User: The target is a PilZ domain-containing protein from Paracoccaceae, possibly just one domain of it.

Target sequence: MPQMPNEEETRVPLRKSCTLHYPGGILAAETFNISQKGVGIELPSGSQWLNPAAIQSVSIREIGVFDVSVRWKRGTRVGLSFRSQAPAQQTLDSYL

Starting nanobody: EVQLVESGGGLVQAGGSLRLSCVASGIIISRYVIAWYRQPPGNERDWVATIYRDRINYADSVKGRFTVSRDNAKNTLYLQMNSLEPEDTATYYCWDALNFIWGQGTLVTVSS

Structure prediction before any mutation:
Amino acid sequence: MPQMPNEEETRVPLRKSCTLHYPGGILAAETFNISQKGVGIELPSGSQWLNPAAIQSVSIREIGVFDVSVRWKRGTRVGLSFRSQAPAQQTLDSYL
Amino acid sequence: EVQLVESGGGLVQAGGSLRLSCVASGIIISRYVIAWYRQPPGNERDWVATIYRDRINYADSVKGRFTVSRDNAKNTLYLQMNSLEPEDTATYYCWDALNFIWGQGTLVTVSS
Repeated sequence: MPQMPNEEETRVPLRKSCTLHYPGGILAAETFNISQKGVGIELPSGSQWLNPAAIQSVSIREIGVFDVSVRWKRGTRVGLSFRSQAPAQQTLDSYL
Repeated sequence: EVQLVESGGGLVQAGGSLRLSCVASGIIISRYVIAWYRQPPGNERDWVATIYRDRINYADSVKGRFTVSRDNAKNTLYLQMNSLEPEDTATYYCWDALNFIWGQGTLVTVSS
């Protein structure tokens, strides 16, 4: 299921390489959509062991680094909400 | 252009200590997720530690023995390695998780 928009948010399809950072390591992944408030992540196969609530931040290629919290997980997809990050937010705006 | 340069590797006896440096250019290191990885001879690169702002995470195999620190004025990341074991022998790399840029690595050899 795609990332559900909230009442103020529109999701744009976007496929960028990214890395998820958690206490036990770094996991390479790919975005499938993005908005000003969050990002949809496609996890690689075989990553079911990862508790999405453990994800602390995401680096999205060419956009920036965001502190995050998990919104939802469905199958191999995870929705993350961004905490405010001024420099990365400016670059993100150019993609929306 | 983003560039990371590691230094400080060498030969050390088990139980000893070394401090590695990763000097960055083209980025302000405190604004990025930077990781230390290591590649033992003949093996794949293994994650060692990650720093982002004030958050530092360590692999279980190095926790308590290795410490990451950062000098923002020198745009340099450090890895203090204590209580070294032969299993710590590897080429150590720093890595920019946003730009996917690796340094060239610095070799650490821990003799028994």

Where is the site?

Advisor: It spans target strands around Thr19, Ile26, Ser57 and Val65, plus nearby loops. Nanobody numbering here is sequential along the chain. However plausible they seem, all the structures and binding effects are computed, not measured.

User: What does Arg55Asn do in the nanobody's CDR2?

Advisor: This mutant scores far below the starting design. Arg55 packs against target Gln56 and forms a salt bridge with target Asp67. Short, neutral asparagine cannot keep that charge pairing, which may be why no reliable pose emerges.

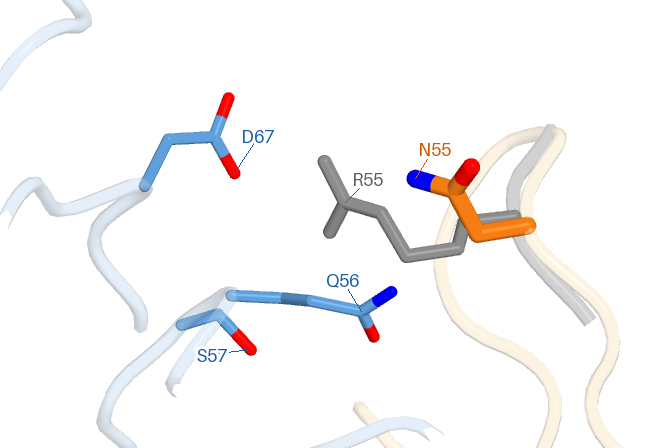
Arg55Asn with target Gln56, Ser57 and Asp67, showing the old side chain in gray, the new in orange and target residues in blue. Here and below, any dashes link polar atoms that lie close in one sampled model; the text follows the consensus of the predictions, so the two can differ.

User: And Asn57Tyr, in the same loop?

Advisor: It ranks far worse than the start. Asn57 hydrogen-bonds to the target's Tyr22 backbone and Gln56, while resting against its Pro23. A bulky ring probably cannot reproduce that arrangement, and the mutant's placement is uncertain.

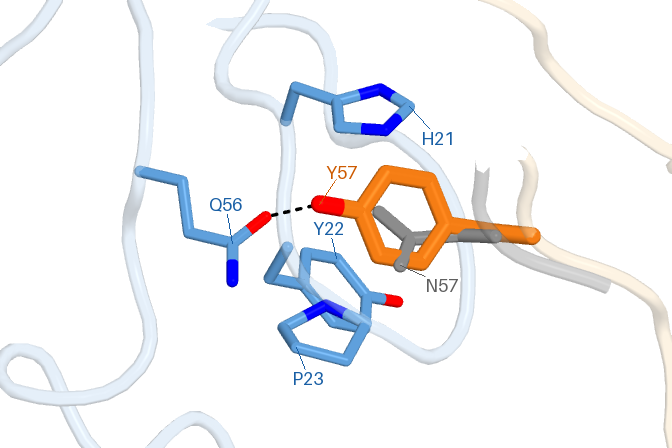
Asn57Tyr with target His21, Tyr22, Pro23 and Gln56.

User: What about Asn57Thr?

Advisor: That too scores far below the start, without a dependable pose. Threonine is small and polar, but its lone hydroxyl seems a poor substitute for an amide that reaches two partners.

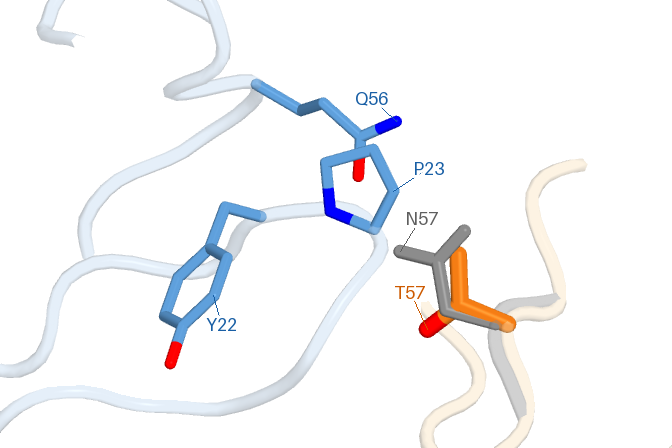
Asn57Thr, laid onto the earlier design's pose, with target Tyr22, Pro23 and Gln56.

User: How does Tyr58Ile fare, also in CDR2?

Advisor: It ranks better than the start and becomes the running best. Both side chains only graze target Pro23, so the contacts do not explain the gain.

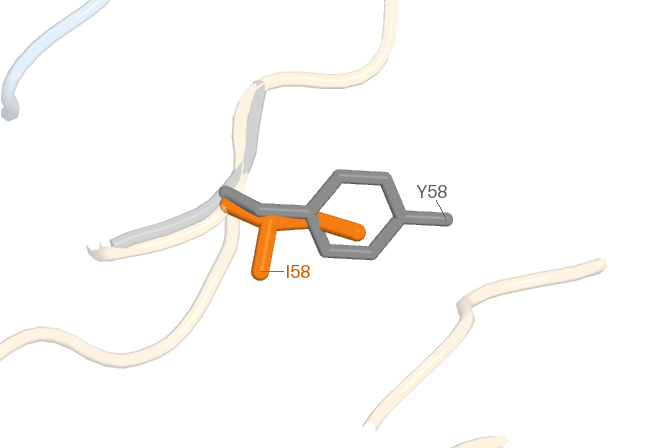
Tyr58Ile, with no target residue close enough to draw.

User: What happens with Leu98Tyr in CDR3?

Advisor: The mutant is expected to be a much weaker binder than the running best. Leu98 nestles against target Ser59, Ile60 and Gly64. Tyrosine yields no trustworthy pose, perhaps because its long, rigid ring does not fit there.

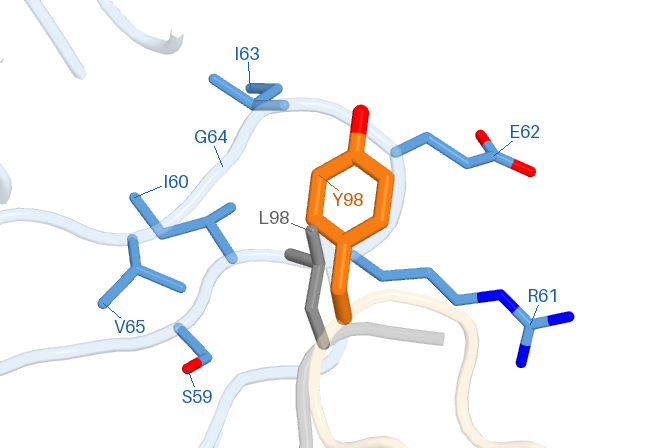
Leu98Tyr with the target stretch from Ser59 to Val65.

User: And Trp95Tyr, in that loop?

Advisor: It scores above the running best and is carried forward. Trp95 packs against target Thr19 and Ile26, whereas tyrosine just brushes Thr19. The nanobody's Ala97 now packs on that threonine, and its framework Trp47 loses touch with target Ile26. The smaller ring may let CDR3 settle closer.

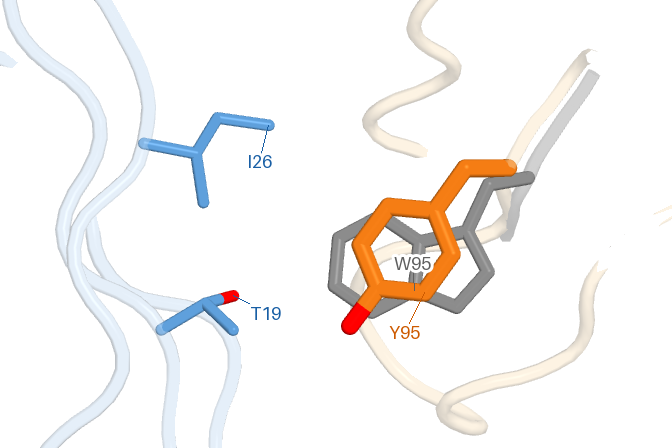
Trp95Tyr with target Thr19 and Ile26.

User: How about Arg55Tyr?

Advisor: It ranks far worse than the running best, and no clear binding arrangement appears. Tyrosine offers more packing surface than asparagine, but likewise lacks a positive charge for target Asp67.

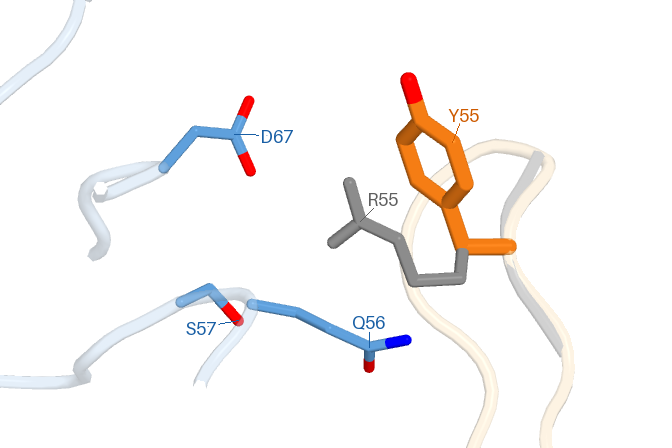
Arg55Tyr, laid onto the earlier design's pose, with target Gln56, Ser57 and Asp67.

User: What does Ala97Lys do in CDR3?

Advisor: This one scores far below the running best. Ala97 lies against target Thr19 and hydrogen-bonds to it through the nanobody backbone. Such a close approach probably leaves little room for lysine, which cannot be placed with confidence.

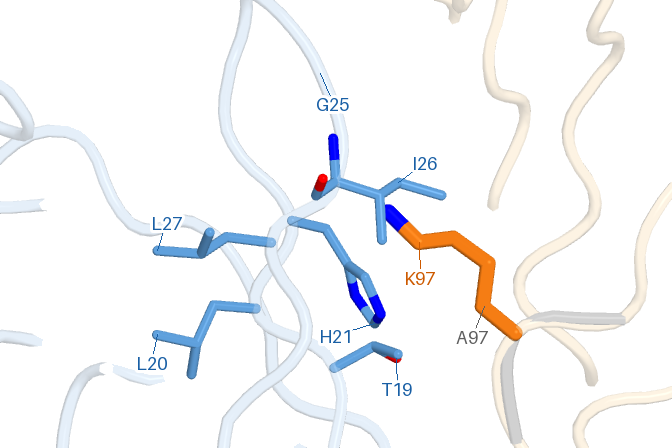
Ala97Lys, laid onto the earlier design's pose, with target residues including Thr19, His21 and Ile26.

User: And Asn99Ser, two residues along?

Advisor: It ranks worse than the running best. Asn99 lightly touches target Arg61, while the shorter serine makes no lasting contact. So small a loss is at most a partial explanation.

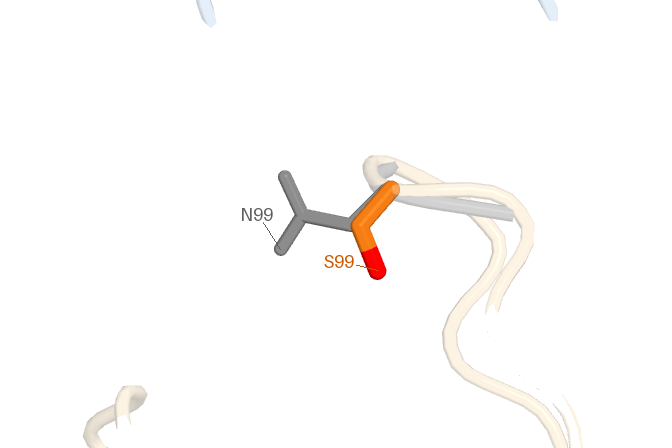
Asn99Ser, with no target residue near enough to show.

User: What about Ala35Leu in CDR1?

Advisor: A much weaker binder than the running best is expected. Ala35 only skims target Ile26, yet leucine leaves the pose unresolved. The extra bulk may crowd the target or neighboring nanobody side chains.

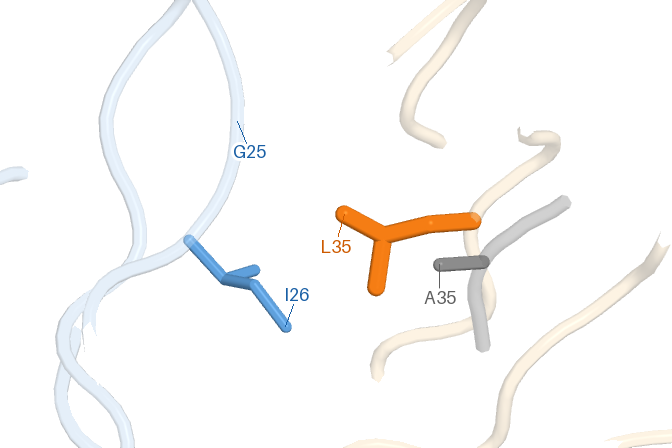
Ala35Leu with target Gly25 and Ile26.

User: How does Tyr52Phe do in CDR2?

Advisor: It scores about level with the running best, which stays in place. Tyr52 packs against target Val65 and hydrogen-bonds to target Gln85. Phenylalanine loses that bond but packs on the target's Val65 and Ser57, so the hydroxyl appears dispensable.

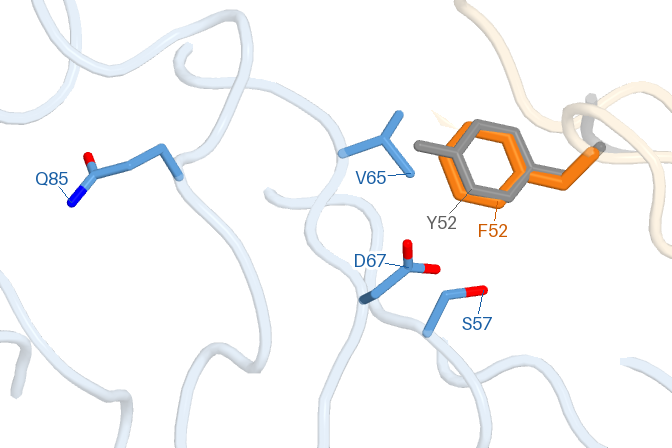
Tyr52Phe with target Ser57, Val65, Asp67 and Gln85.

User: And Asn57Val?

Advisor: The mutant ranks far worse than the running best and finds no convincing pose. Valine's hydrocarbon side chain cannot supply the hydrogen bonds to target Tyr22 and Gln56, a likely cause.

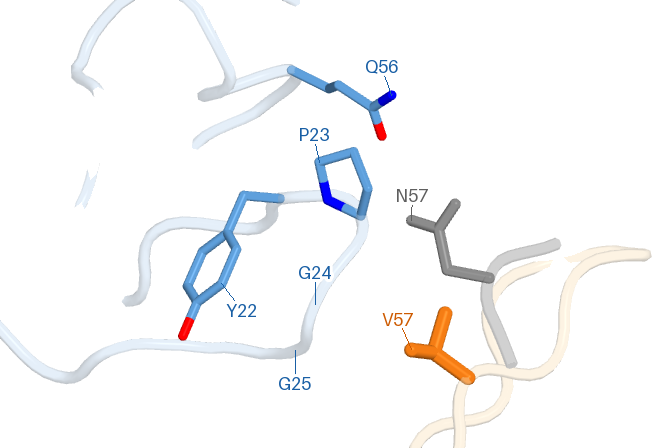
Asn57Val with target Tyr22 through Gly25, and Gln56.

User: What about Asn57Asp?

Advisor: It scores far below the running best, again with an uncertain pose. Aspartate has nearly asparagine's shape, but it is negatively charged and its side chain cannot donate a hydrogen bond. Taken together, the substitutions here suggest that the site needs both the amide's shape and its chemistry.

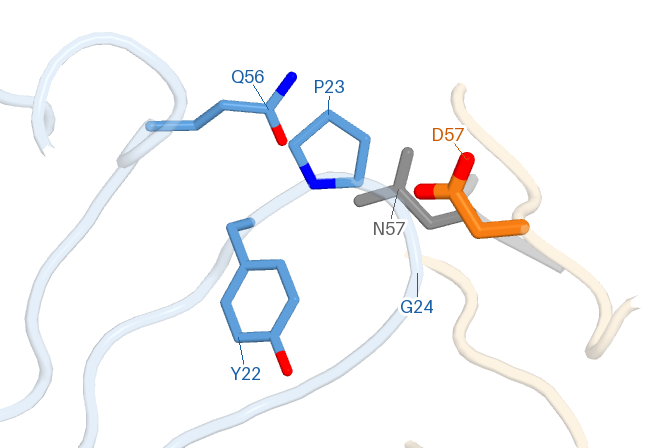
Asn57Asp with target Tyr22, Pro23, Gly24 and Gln56.

User: What does Tyr52Leu do?

Advisor: It ranks worse than the running best. Leucine still packs against target Val65, as the nanobody's Leu98 now does, but the bond to target Gln85 is gone. The nanobody's Arg55 also ends up near the like-charged target Arg83. Since phenylalanine loses the same bond at no evident cost, the aromatic ring is probably what matters.

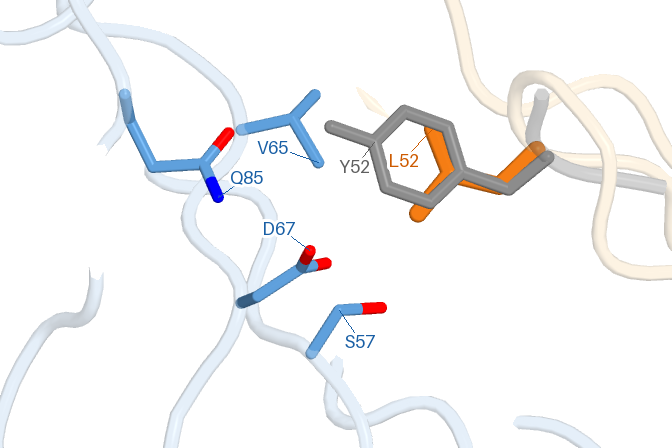
Tyr52Leu with target Ser57, Val65, Asp67 and Gln85.

User: And Tyr32Asn in CDR1?

Advisor: This mutant is expected to be a stronger binder and takes over as the running best. Tyr32 has no consistent target contact, and asparagine only grazes target Val65. However, the nanobody's Arg55 gains hydrogen bonds to target Gln56 and Ser57, so the benefit may come indirectly, from how the loops sit.

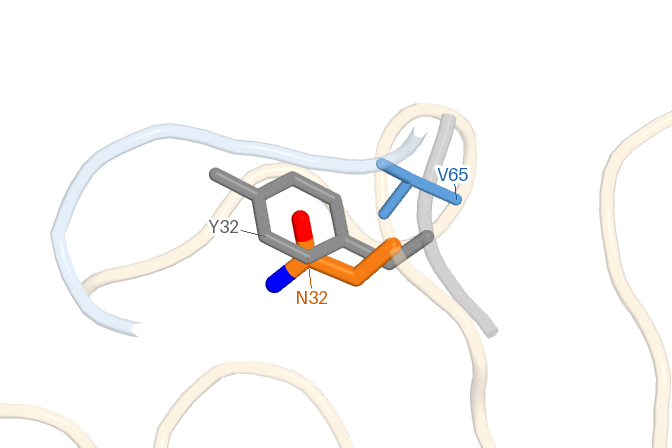
Tyr32Asn with target Val65.

User: How does Arg55Leu fare?

Advisor: It scores below the running best. Leucine packs against target His21 and Gln56, but gives up those new hydrogen bonds and the salt bridge to target Asp67. As with asparagine and tyrosine, the missing charge is a plausible cause, though the drop is smaller here.

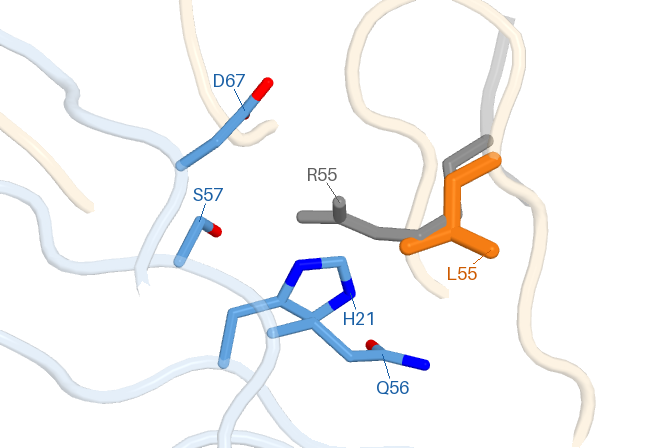
Arg55Leu with target His21, Gln56, Ser57 and Asp67.

User: What about Ala97His?

Advisor: It ranks far worse than the running best, with no credible pose. Like lysine, histidine is much larger than alanine and may keep the nanobody backbone from reaching target Thr19.

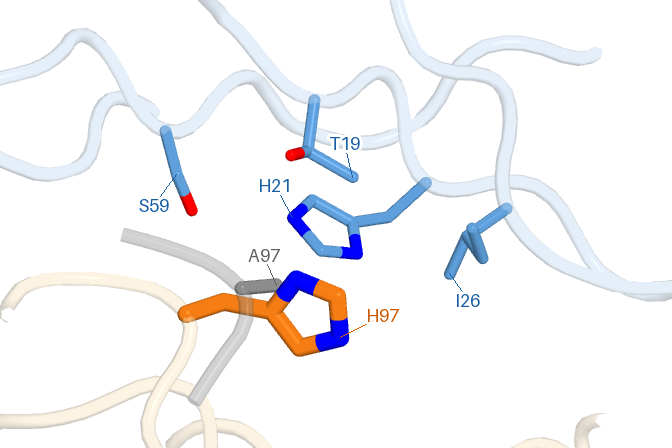
Ala97His with target Thr19, His21, Ile26 and Ser59.

User: And Asn99Trp?

Advisor: The expectation is a weaker binder than the running best. Where Asn99 only brushes target Arg61, tryptophan makes a backbone hydrogen bond to it and packs against target Glu62. But the nanobody's Arg55 loses its hydrogen bonds to target Gln56 and Ser57, and its Asn57 loses the one to the target's Tyr22 backbone. The local gain seems to cost more in CDR2.

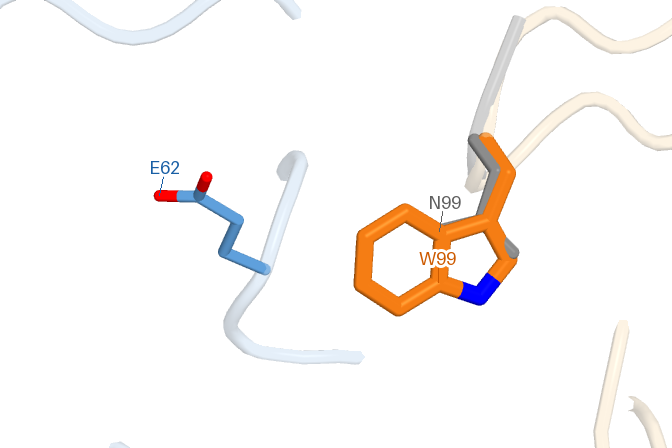
Asn99Trp with target Glu62.

User: Which design comes out best overall?

Advisor: The one combining Tyr32Asn, Tyr58Ile and Trp95Tyr. It ranks far better than the start, and its interface is predicted with confidence.

Final sequence: EVQLVESGGGLVQAGGSLRLSCVASGIIISRNVIAWYRQPPGNERDWVATIYRDRINIADSVKGRFTVSRDNAKNTLYLQMNSLEPEDTATYYCYDALNFIWGQGTLVTVSS

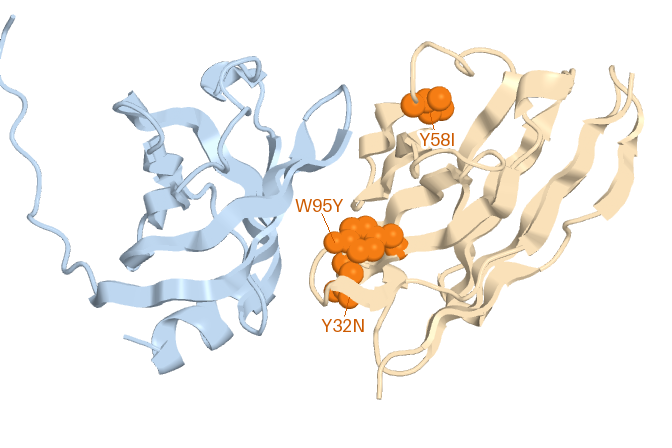
The final complex, with the target in pale blue, the nanobody in pale orange and side chains that differ from the start as orange spheres.

User: So what does this target want from a binder?

Advisor: The predictions favor a polar network in CDR2. That means Arg55 paired with target Asp67, Asn57 bonding to the target's Tyr22 backbone and Gln56, and an aromatic ring at position 52 against target Val65. In CDR3 they favor a small Ala97 against target Thr19, Leu98 against target Ser59, Ile60 and Gly64, and asparagine over serine or tryptophan at 99.

Four other nanobody residues contribute in the model, though no mutation tests them. Val33 packs on target His21 and Val65, Trp47 on target Gly24 and Gly25, and Phe100 on target Ser17 through Thr19 and Arg61. Arg53 forms another salt bridge with target Asp67.

The predictions argue against added bulk at nanobody positions 35, 97 and 98, losing the charge at 55, or replacing the amide at 57. The gains come from smaller replacements for the aromatic residues at 32, 58 and 95, each of which touches the target only lightly.